The target was a DUF1540 domain-containing protein from Mobiluncus.

Target sequence: MSTQPVVSDCAVSDCSYNHDGCQATAMTMGTKGCSTFIALPEVGGLGKQAAVGACQKSDCSFNEHLECQASAVKVGGKTGECLTYHQAA

Starting minibinder sequence: SPDRAFARLVRVLRLAKRAARAEPSVPPVLEELIRALEEVVEEARTSPEARRRVGRMDPIQIVNNQANRVAERNPASAAELFRHHRRLLRAVHQ

Predicted structure:
């Protein structure tokens, strides 16, 4: 059974996908923070907890071929940063 | 600058179209993503307001948002769509 990590928490309060958690279908983590972020008046997402779709932080120990292998991901509120990030040795 | 960001978005659209041509049968969900991106590009080509909006966004953000909207409309095909999306991200970074 394949398991995609979910976005278990997101502190970016003005993101259109974040209404009681990220409800995008998939979140992409960019090199400088979440690249799925959007601040529009529209409500985003359809009420399902987001999966992590891709991660561009290729030096993270959880990153394999742009796919996150962590059990879940938390997104910080300052820059949409990945709080689960761990630099590989 | 809005013009540089627009050029990058046009490049992303071109890469997406190239990926579609490489498929023996183009998945409908990939065609829908390409059409959505074409609409964004065309709006930004003809409207200064749209051009400025695109200029405030990373082209990858635009692609991510359009892919999410397509996946919301096509939940059974979402996994297939995001496989193509990851390939596109890899191509853009080269």

All structures and outcomes described here were predicted by computation, and none was checked by experiment.

The first step, Ile60→Thr with Glu72→Lys in binder helix 4, left the predicted hold on the target looser than that of the starting design, which served as the reference. The substitutions made a hydrophobic side chain polar and reversed a charge. Neither design could be placed reliably on the target, so no contact explained the loss, and the pair was dropped.

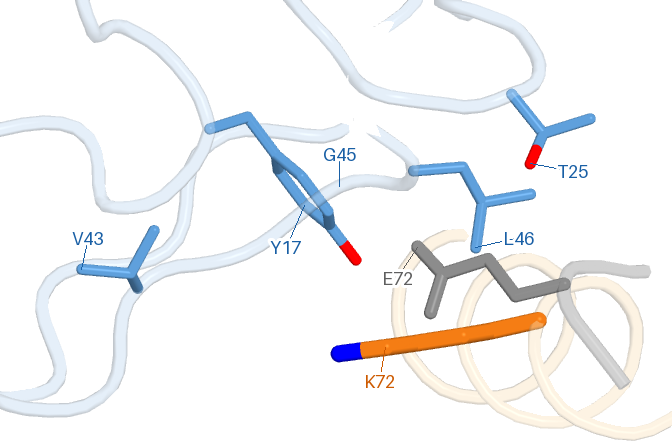
Binder Glu72→Lys, with the old side chain in gray, the new one in orange, and target Tyr17, Thr25, Val43, Gly45 and Leu46 in blue. In every panel, a dashed line is a polar contact in that particular model; the description keeps to bonds found in a majority of the models.

With Ile60→Lys and Glu72→His, binding was predicted to be poorer than the reference's. The same helix 4 positions now gained a positive charge and lost a negative one. The binding mode remained uncertain, and the starting design was kept.

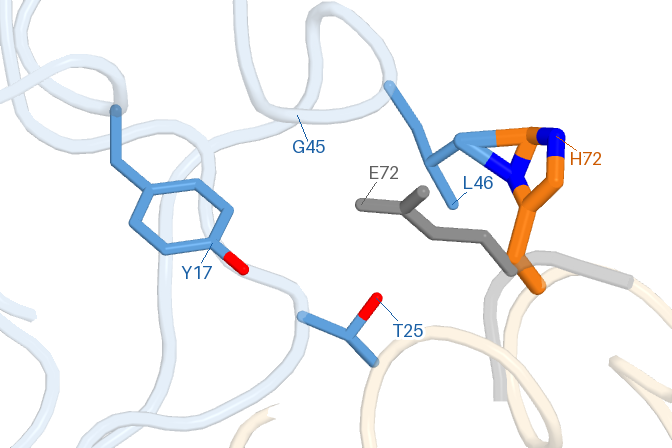
Binder Glu72→His, with target Tyr17, Thr25, Gly45 and Leu46.

Versus the reference, the variant with Asn64→Gly and Glu72→Val was modelled as the weaker binder and was set aside. Flexible glycine and branched valine are both poor helix formers and may have unsettled helix 4, though there was no dependable complex in which to check this.

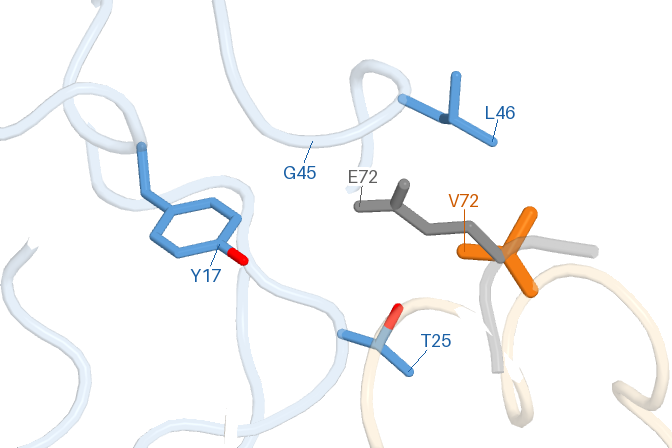
Binder Glu72→Val, with target Tyr17, Thr25, Gly45 and Leu46.

Asn65→Gln with Glu72→Ala was predicted to reduce affinity, so the reference stood. One substitution lengthened an amide on helix 4 and the other removed an acid, with contacts again unresolved. Alanine suits helices well, so the recurring losses hinted at a role for the glutamate side chain itself, although it had never been replaced alone.

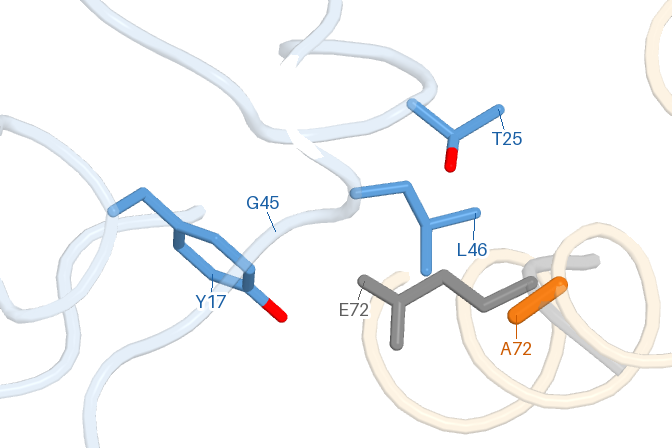
Binder Glu72→Ala, with target Tyr17, Thr25, Gly45 and Leu46.

Once Leu89→His and His93→Arg were introduced, the binder was expected to bind more loosely than the reference. The end of helix 5 lost a hydrophobic side chain and gained a long, positive one. No trustworthy binding mode emerged to show which mattered, and neither was kept.

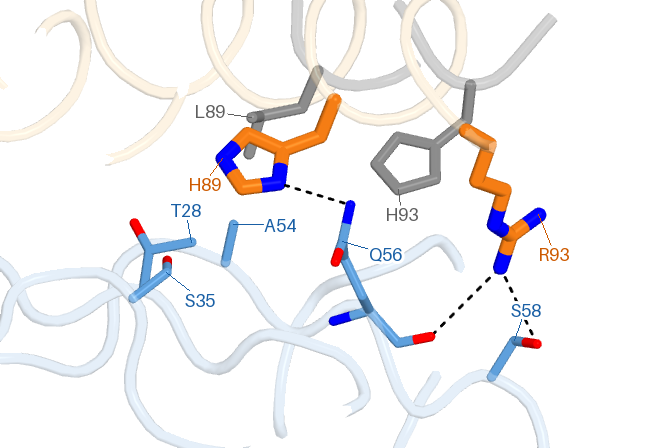
Binder Leu89→His and His93→Arg, with target Thr28, Ser35, Ala54, Gln56 and Ser58.

Asn64→Ser with Ala79→Glu left the predicted hold on the target far tighter. Whereas the starting design had no well-defined placement, this variant had one, with Ser64 in binder helix 4 hydrogen bonding to target Thr36. Binder Glu79, in helix 5, made no consistent target contact at this stage. A short hydroxyl side chain may have fitted where the larger amide could not, but the step did not separate the substitutions. Both were carried into the new reference.

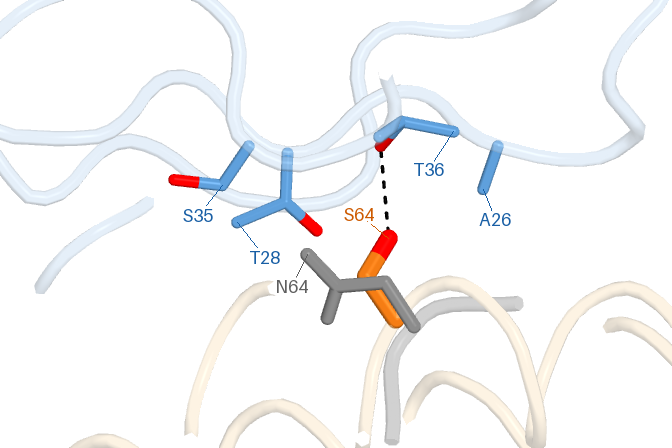
Binder Asn64→Ser, with target Ala26, Thr28, Ser35 and Thr36.

When Arg69→Gly and Leu89→Thr were made, predicted binding was far poorer. In the reference, Arg69 of binder helix 4 had grazed target Leu40, and Leu89 of helix 5 had lightly touched target Thr28, Ala54 and Leu66. The variant could not be placed reliably and was discarded. Such marginal contacts hardly explained the loss; replacing good helix formers with poorer ones may have contributed.

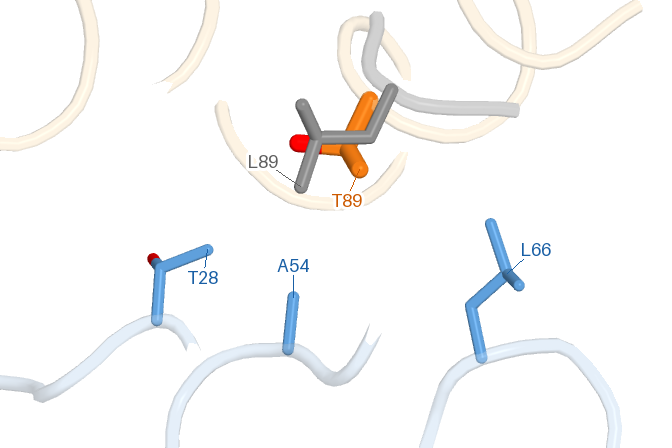
Binder Leu89→Thr, with target Thr28, Ala54 and Leu66.

Against the reference, the variant with Glu72→Asp and Arg90→Leu was computed to be much the weaker binder. Binder Glu72 had hydrogen bonded to the backbone of target Gly45 and rested against target Leu46. The shorter aspartate kept that packing but bonded to target Thr25 instead. In helix 5, Leu90 still lay against target Leu66, as Arg90 had, but lost the hydrogen bond to the backbone of target His65. Packing apparently could not make up for one or both backbone bonds, and the reference was retained.

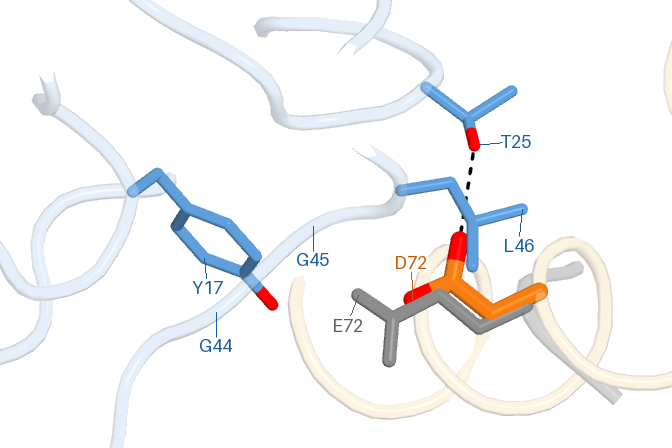
Binder Glu72→Asp, with target Tyr17, Thr25, Gly44, Gly45 and Leu46.

Asn68→Thr with Arg90→Asn was predicted to reduce affinity sharply. Asn68, in binder helix 4, had hydrogen bonded to the backbone of target Thr25 and Ala26, a role suited to an amide that both donates and accepts. Threonine probably could not match that geometry, and asparagine at 90 lacked arginine's reach toward target His65. The variant had no clear binding mode and was dropped.

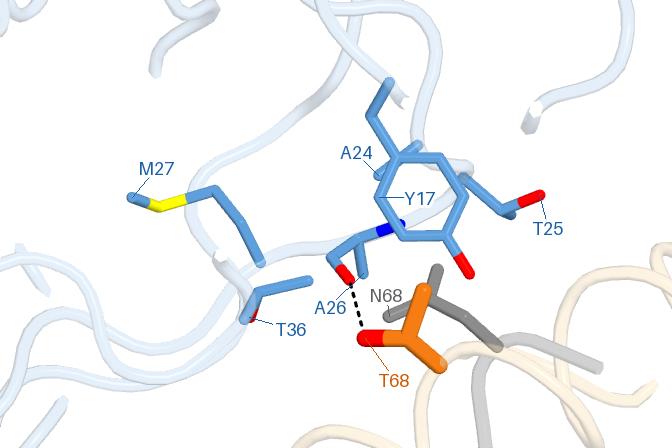
Binder Asn68→Thr, with target Tyr17, Ala24, Thr25, Ala26, Met27 and Thr36.

Once Asn65→Tyr and Arg86→Tyr were in place, the modelled binder bound far more loosely. Binder Asn65 had hydrogen bonded to target Tyr17 and packed against Ile38; Tyr65 offered only packing, against target Ile38 and Leu40. Arg86, in binder helix 5, had formed a salt bridge with target Glu67, bonded to the backbone of target Gly53, and lain against these residues and Ala54. Tyr86 merely brushed target Ala54 and Leu66, and binder Arg90 also lost its bond to target His65. Aromatic bulk seemed a poor replacement for this polar network, and the reference stayed.

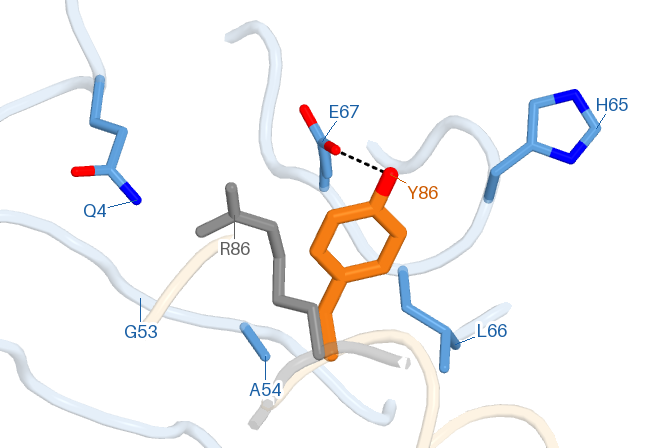
Binder Arg86→Tyr, with target Gln4, Gly53, Ala54, His65, Leu66 and Glu67.

Ile60→Arg with Arg90→Thr left the computed hold far looser than the reference's. Binder Ile60 had nestled against target Gln56, and arginine put a long, charged chain in its place. Threonine at 90 was probably too short to lie along target Leu66 and reach the His65 backbone. The new contacts could not be determined, and neither substitution was kept.

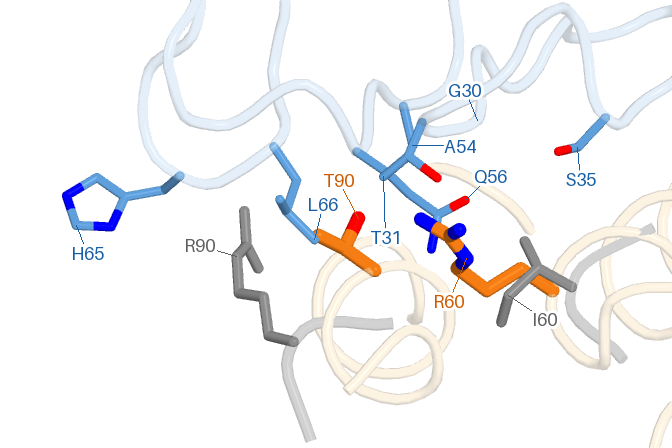
Binder Arg90→Thr and Ile60→Arg laid onto the earlier design's pose, with target residues including Ser35, Gln56, His65 and Leu66.

With Glu72→Gln and Leu89→Phe, binding was expected to be far poorer. Glutamine kept the length of the glutamate that had met target Gly45 and Leu46, but gave up its charge. Phenylalanine brought a rigid ring to where leucine had only skimmed target Thr28, Ala54 and Leu66. A weaker hydrogen bond acceptor or crowding could have been responsible, but the variant's placement was too uncertain to tell. The reference was unchanged.

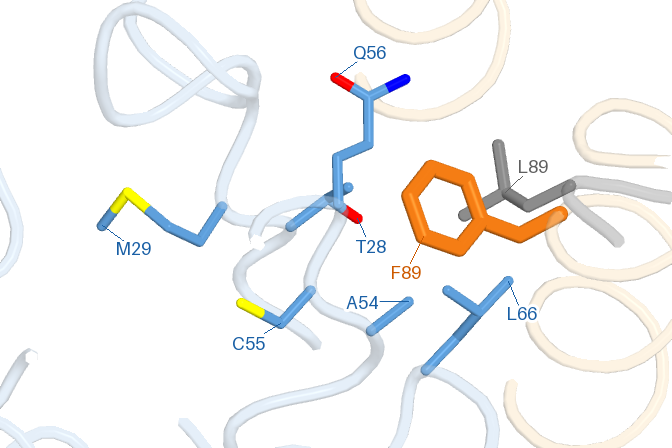
Binder Leu89→Phe, with target Thr28, Met29, Ala54, Cys55, Gln56 and Leu66.

Versus the reference, the variant with Phe82→Leu and Leu89→Val was predicted to be the far weaker binder. Both substitutions shrank hydrophobic side chains on helix 5, where Phe82 had covered target Thr25 and Ala26. Leucine may have been unable to replace that broad, flat surface, while valine may have fallen short of the light contacts at 89. The variant lacked a defined binding mode and was set aside.

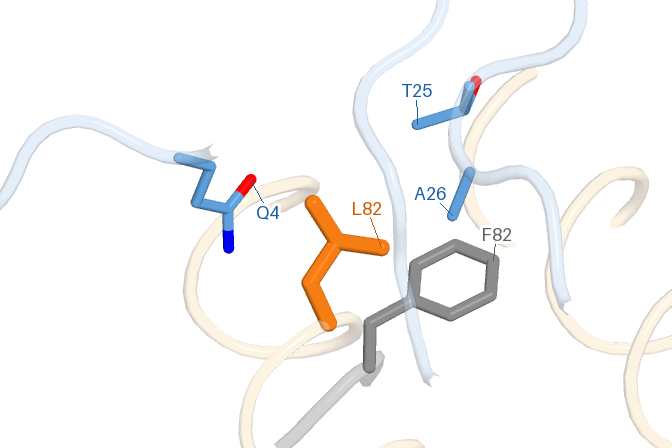
Binder Phe82→Leu, with target Gln4, Thr25 and Ala26.

Ala78→Ile with Leu89→Gln was predicted to reduce affinity greatly. Ala78, in binder helix 5, had just reached target Thr25, perhaps leaving little room for a branched side chain. Glutamine put a polar group where leucine had faced the largely nonpolar patch around target Ala54 and Leu66. No reliable complex was available to support either explanation, and the pair was dropped.

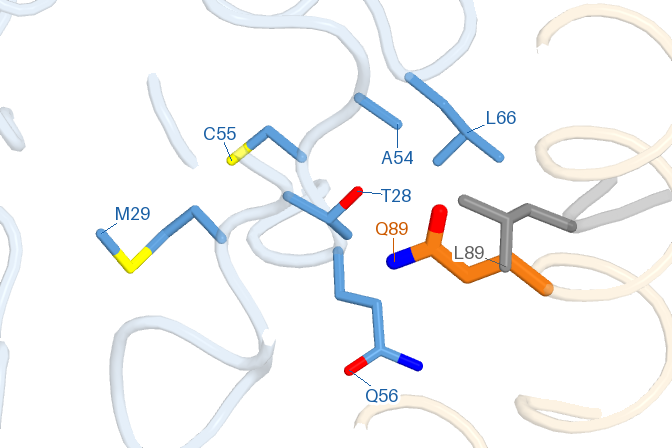
Binder Leu89→Gln, with target Thr28, Met29, Ala54, Cys55, Gln56 and Leu66.

Once it carried Ser64→Leu and Arg90→Trp, the binder was computed to bind far more loosely. Leucine removed the hydroxyl that had bonded to target Thr36, and tryptophan put a stiff ring in place of the flexible chain that had reached target His65. Lost hydrogen bonds and added bulk were both plausible causes, although the new contacts were unresolved. The reference stood.

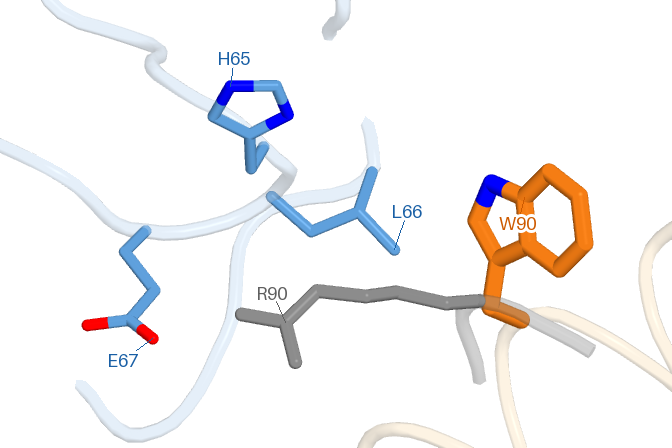
Binder Arg90→Trp, with target His65, Leu66 and Glu67.

Gln61→Ser with Phe82→Asp left the predicted grip on the target much looser. Gln61, in binder helix 4, had lain against target Ser35 and hydrogen bonded to the backbone of target Phe37, a distance serine probably could not span. Aspartate put a charge, costly to bury, where the ring had covered target Thr25 and Ala26. The variant had no dependable placement and was discarded.

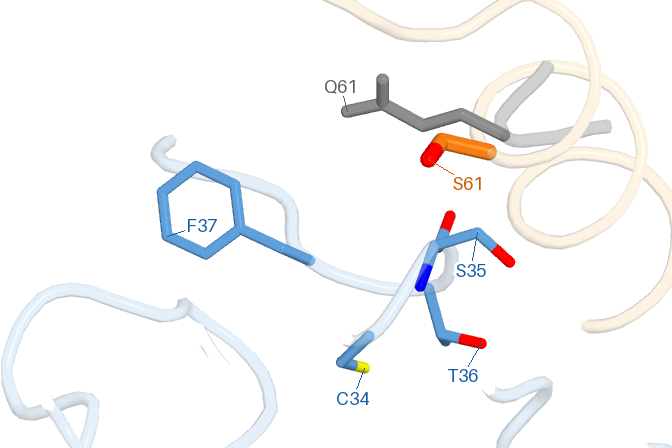
Binder Gln61→Ser, with target Cys34, Ser35, Thr36 and Phe37.

When Ser64→His and Asn68→Gln were made, modelled binding was far poorer, and the reference was kept. Both new side chains could form hydrogen bonds, yet the binding mode became uncertain. Both were also larger, suggesting that the bonds from helix 4 to target Thr36 or to the Thr25 and Ala26 backbone depended on size as well as polarity.

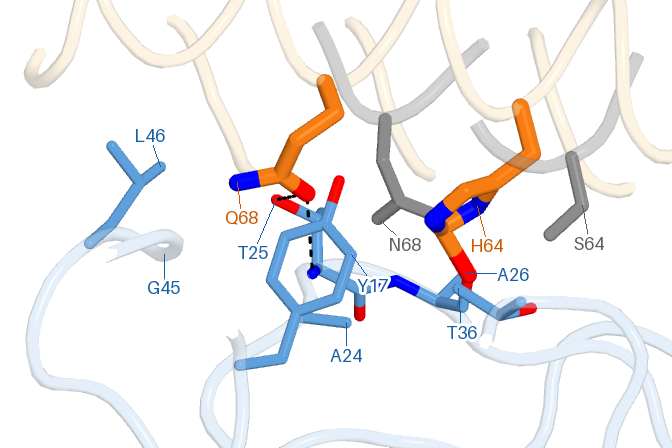
Binder Asn68→Gln and Ser64→His, with target residues including Tyr17, Thr25, Ala26 and Thr36.

Compared with the reference, the variant with Glu23→Met and His93→Asn was predicted to be the stronger binder. At the end of binder helix 5, His93 had only grazed target Gln56, whereas Asn93 hydrogen bonded to it, as amides readily do with each other. Binder position 23, in a loop, had no lasting target contact with either side chain. The new bond was the likelier cause, though it was not isolated. This variant became the reference.

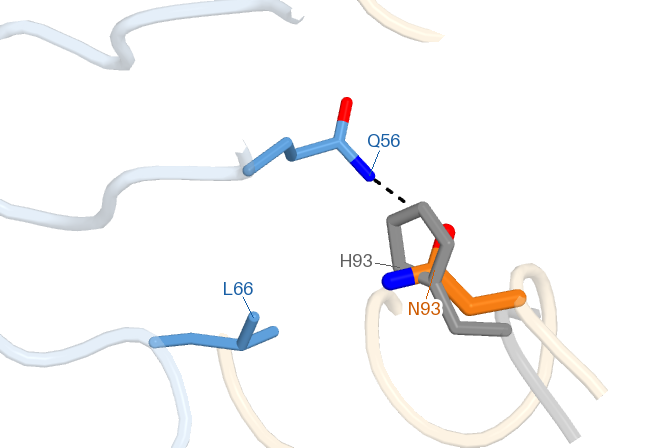
Binder His93→Asn, with target Gln56 and Leu66.

Val63→Met with His84→Ala was predicted to enhance affinity over that new reference, and both were kept. Neither position, in helices 4 and 5 respectively, consistently touched the target before or after, so their own contacts did not explain the gain. Elsewhere, binder Arg86 gained packing against target Leu66. Methionine and alanine both favor helices and may have steadied or subtly shifted the binding face.

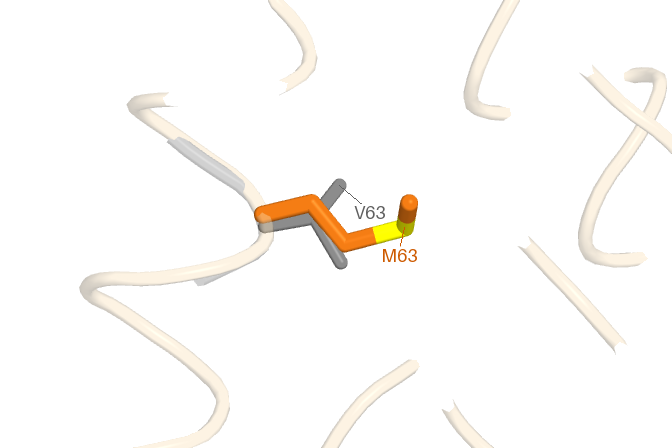
Binder Val63→Met, with no target residue close enough to be drawn.

The best design overall carried Glu23→Met, Val63→Met, Asn64→Ser, Ala79→Glu, His84→Ala and His93→Asn. It had a confidently modelled interface and was predicted to bind far better than the starting design.

Final sequence: SPDRAFARLVRVLRLAKRAARAMPSVPPVLEELIRALEEVVEEARTSPEARRRVGRMDPIQIMSNQANRVAERNPASAEELFRAHRRLLRAVNQ

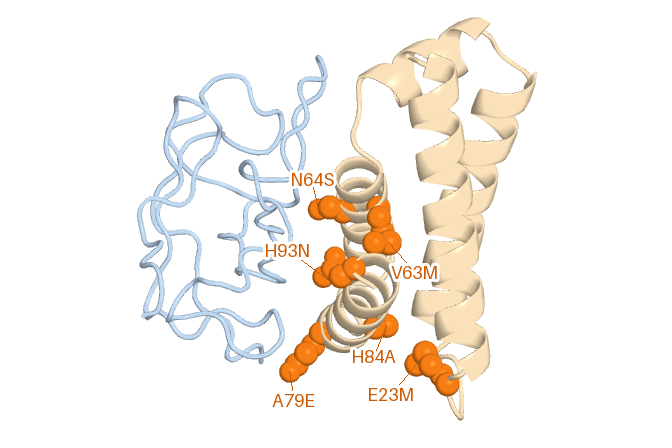
The whole final complex, with the target in pale blue, the binder in pale orange, and side chains that differ from the start as orange spheres.

The predictions favored a binder whose helices 4 and 5 met the target's loops with polar side chains of suitable length, often bonding to the backbone. On helix 4, this meant a long amide at 61 for target Ser35 and Phe37, a small hydroxyl at 64 for target Thr36, a short amide at 65 for target Tyr17 and Ile38, and another at 68 for target Thr25 and Ala26. A small alanine at 71 sat against target Thr25, and a glutamate at 72 reached target Gly45 and Leu46.

On helix 5, they favored an aromatic ring at 82 over target Thr25 and Ala26, arginine at 86 for target Gly53 and Glu67, arginine at 90 for target His65 and Leu66, and asparagine at 93 for target Gln56. Binder Glu79 rested against target Met1 in the final complex. Binder Leu89 seemed worth keeping despite its light contacts, since every variant replacing it fared worse.

The predictions disfavored enlarging binder positions 64, 65 or 68, shortening 61, shortening or neutralizing 72, removing the ring at 82, and exchanging the arginines at 86 and 90 for aromatic or shorter side chains. Because substitutions always came in pairs, each of these single-position preferences remained an inference.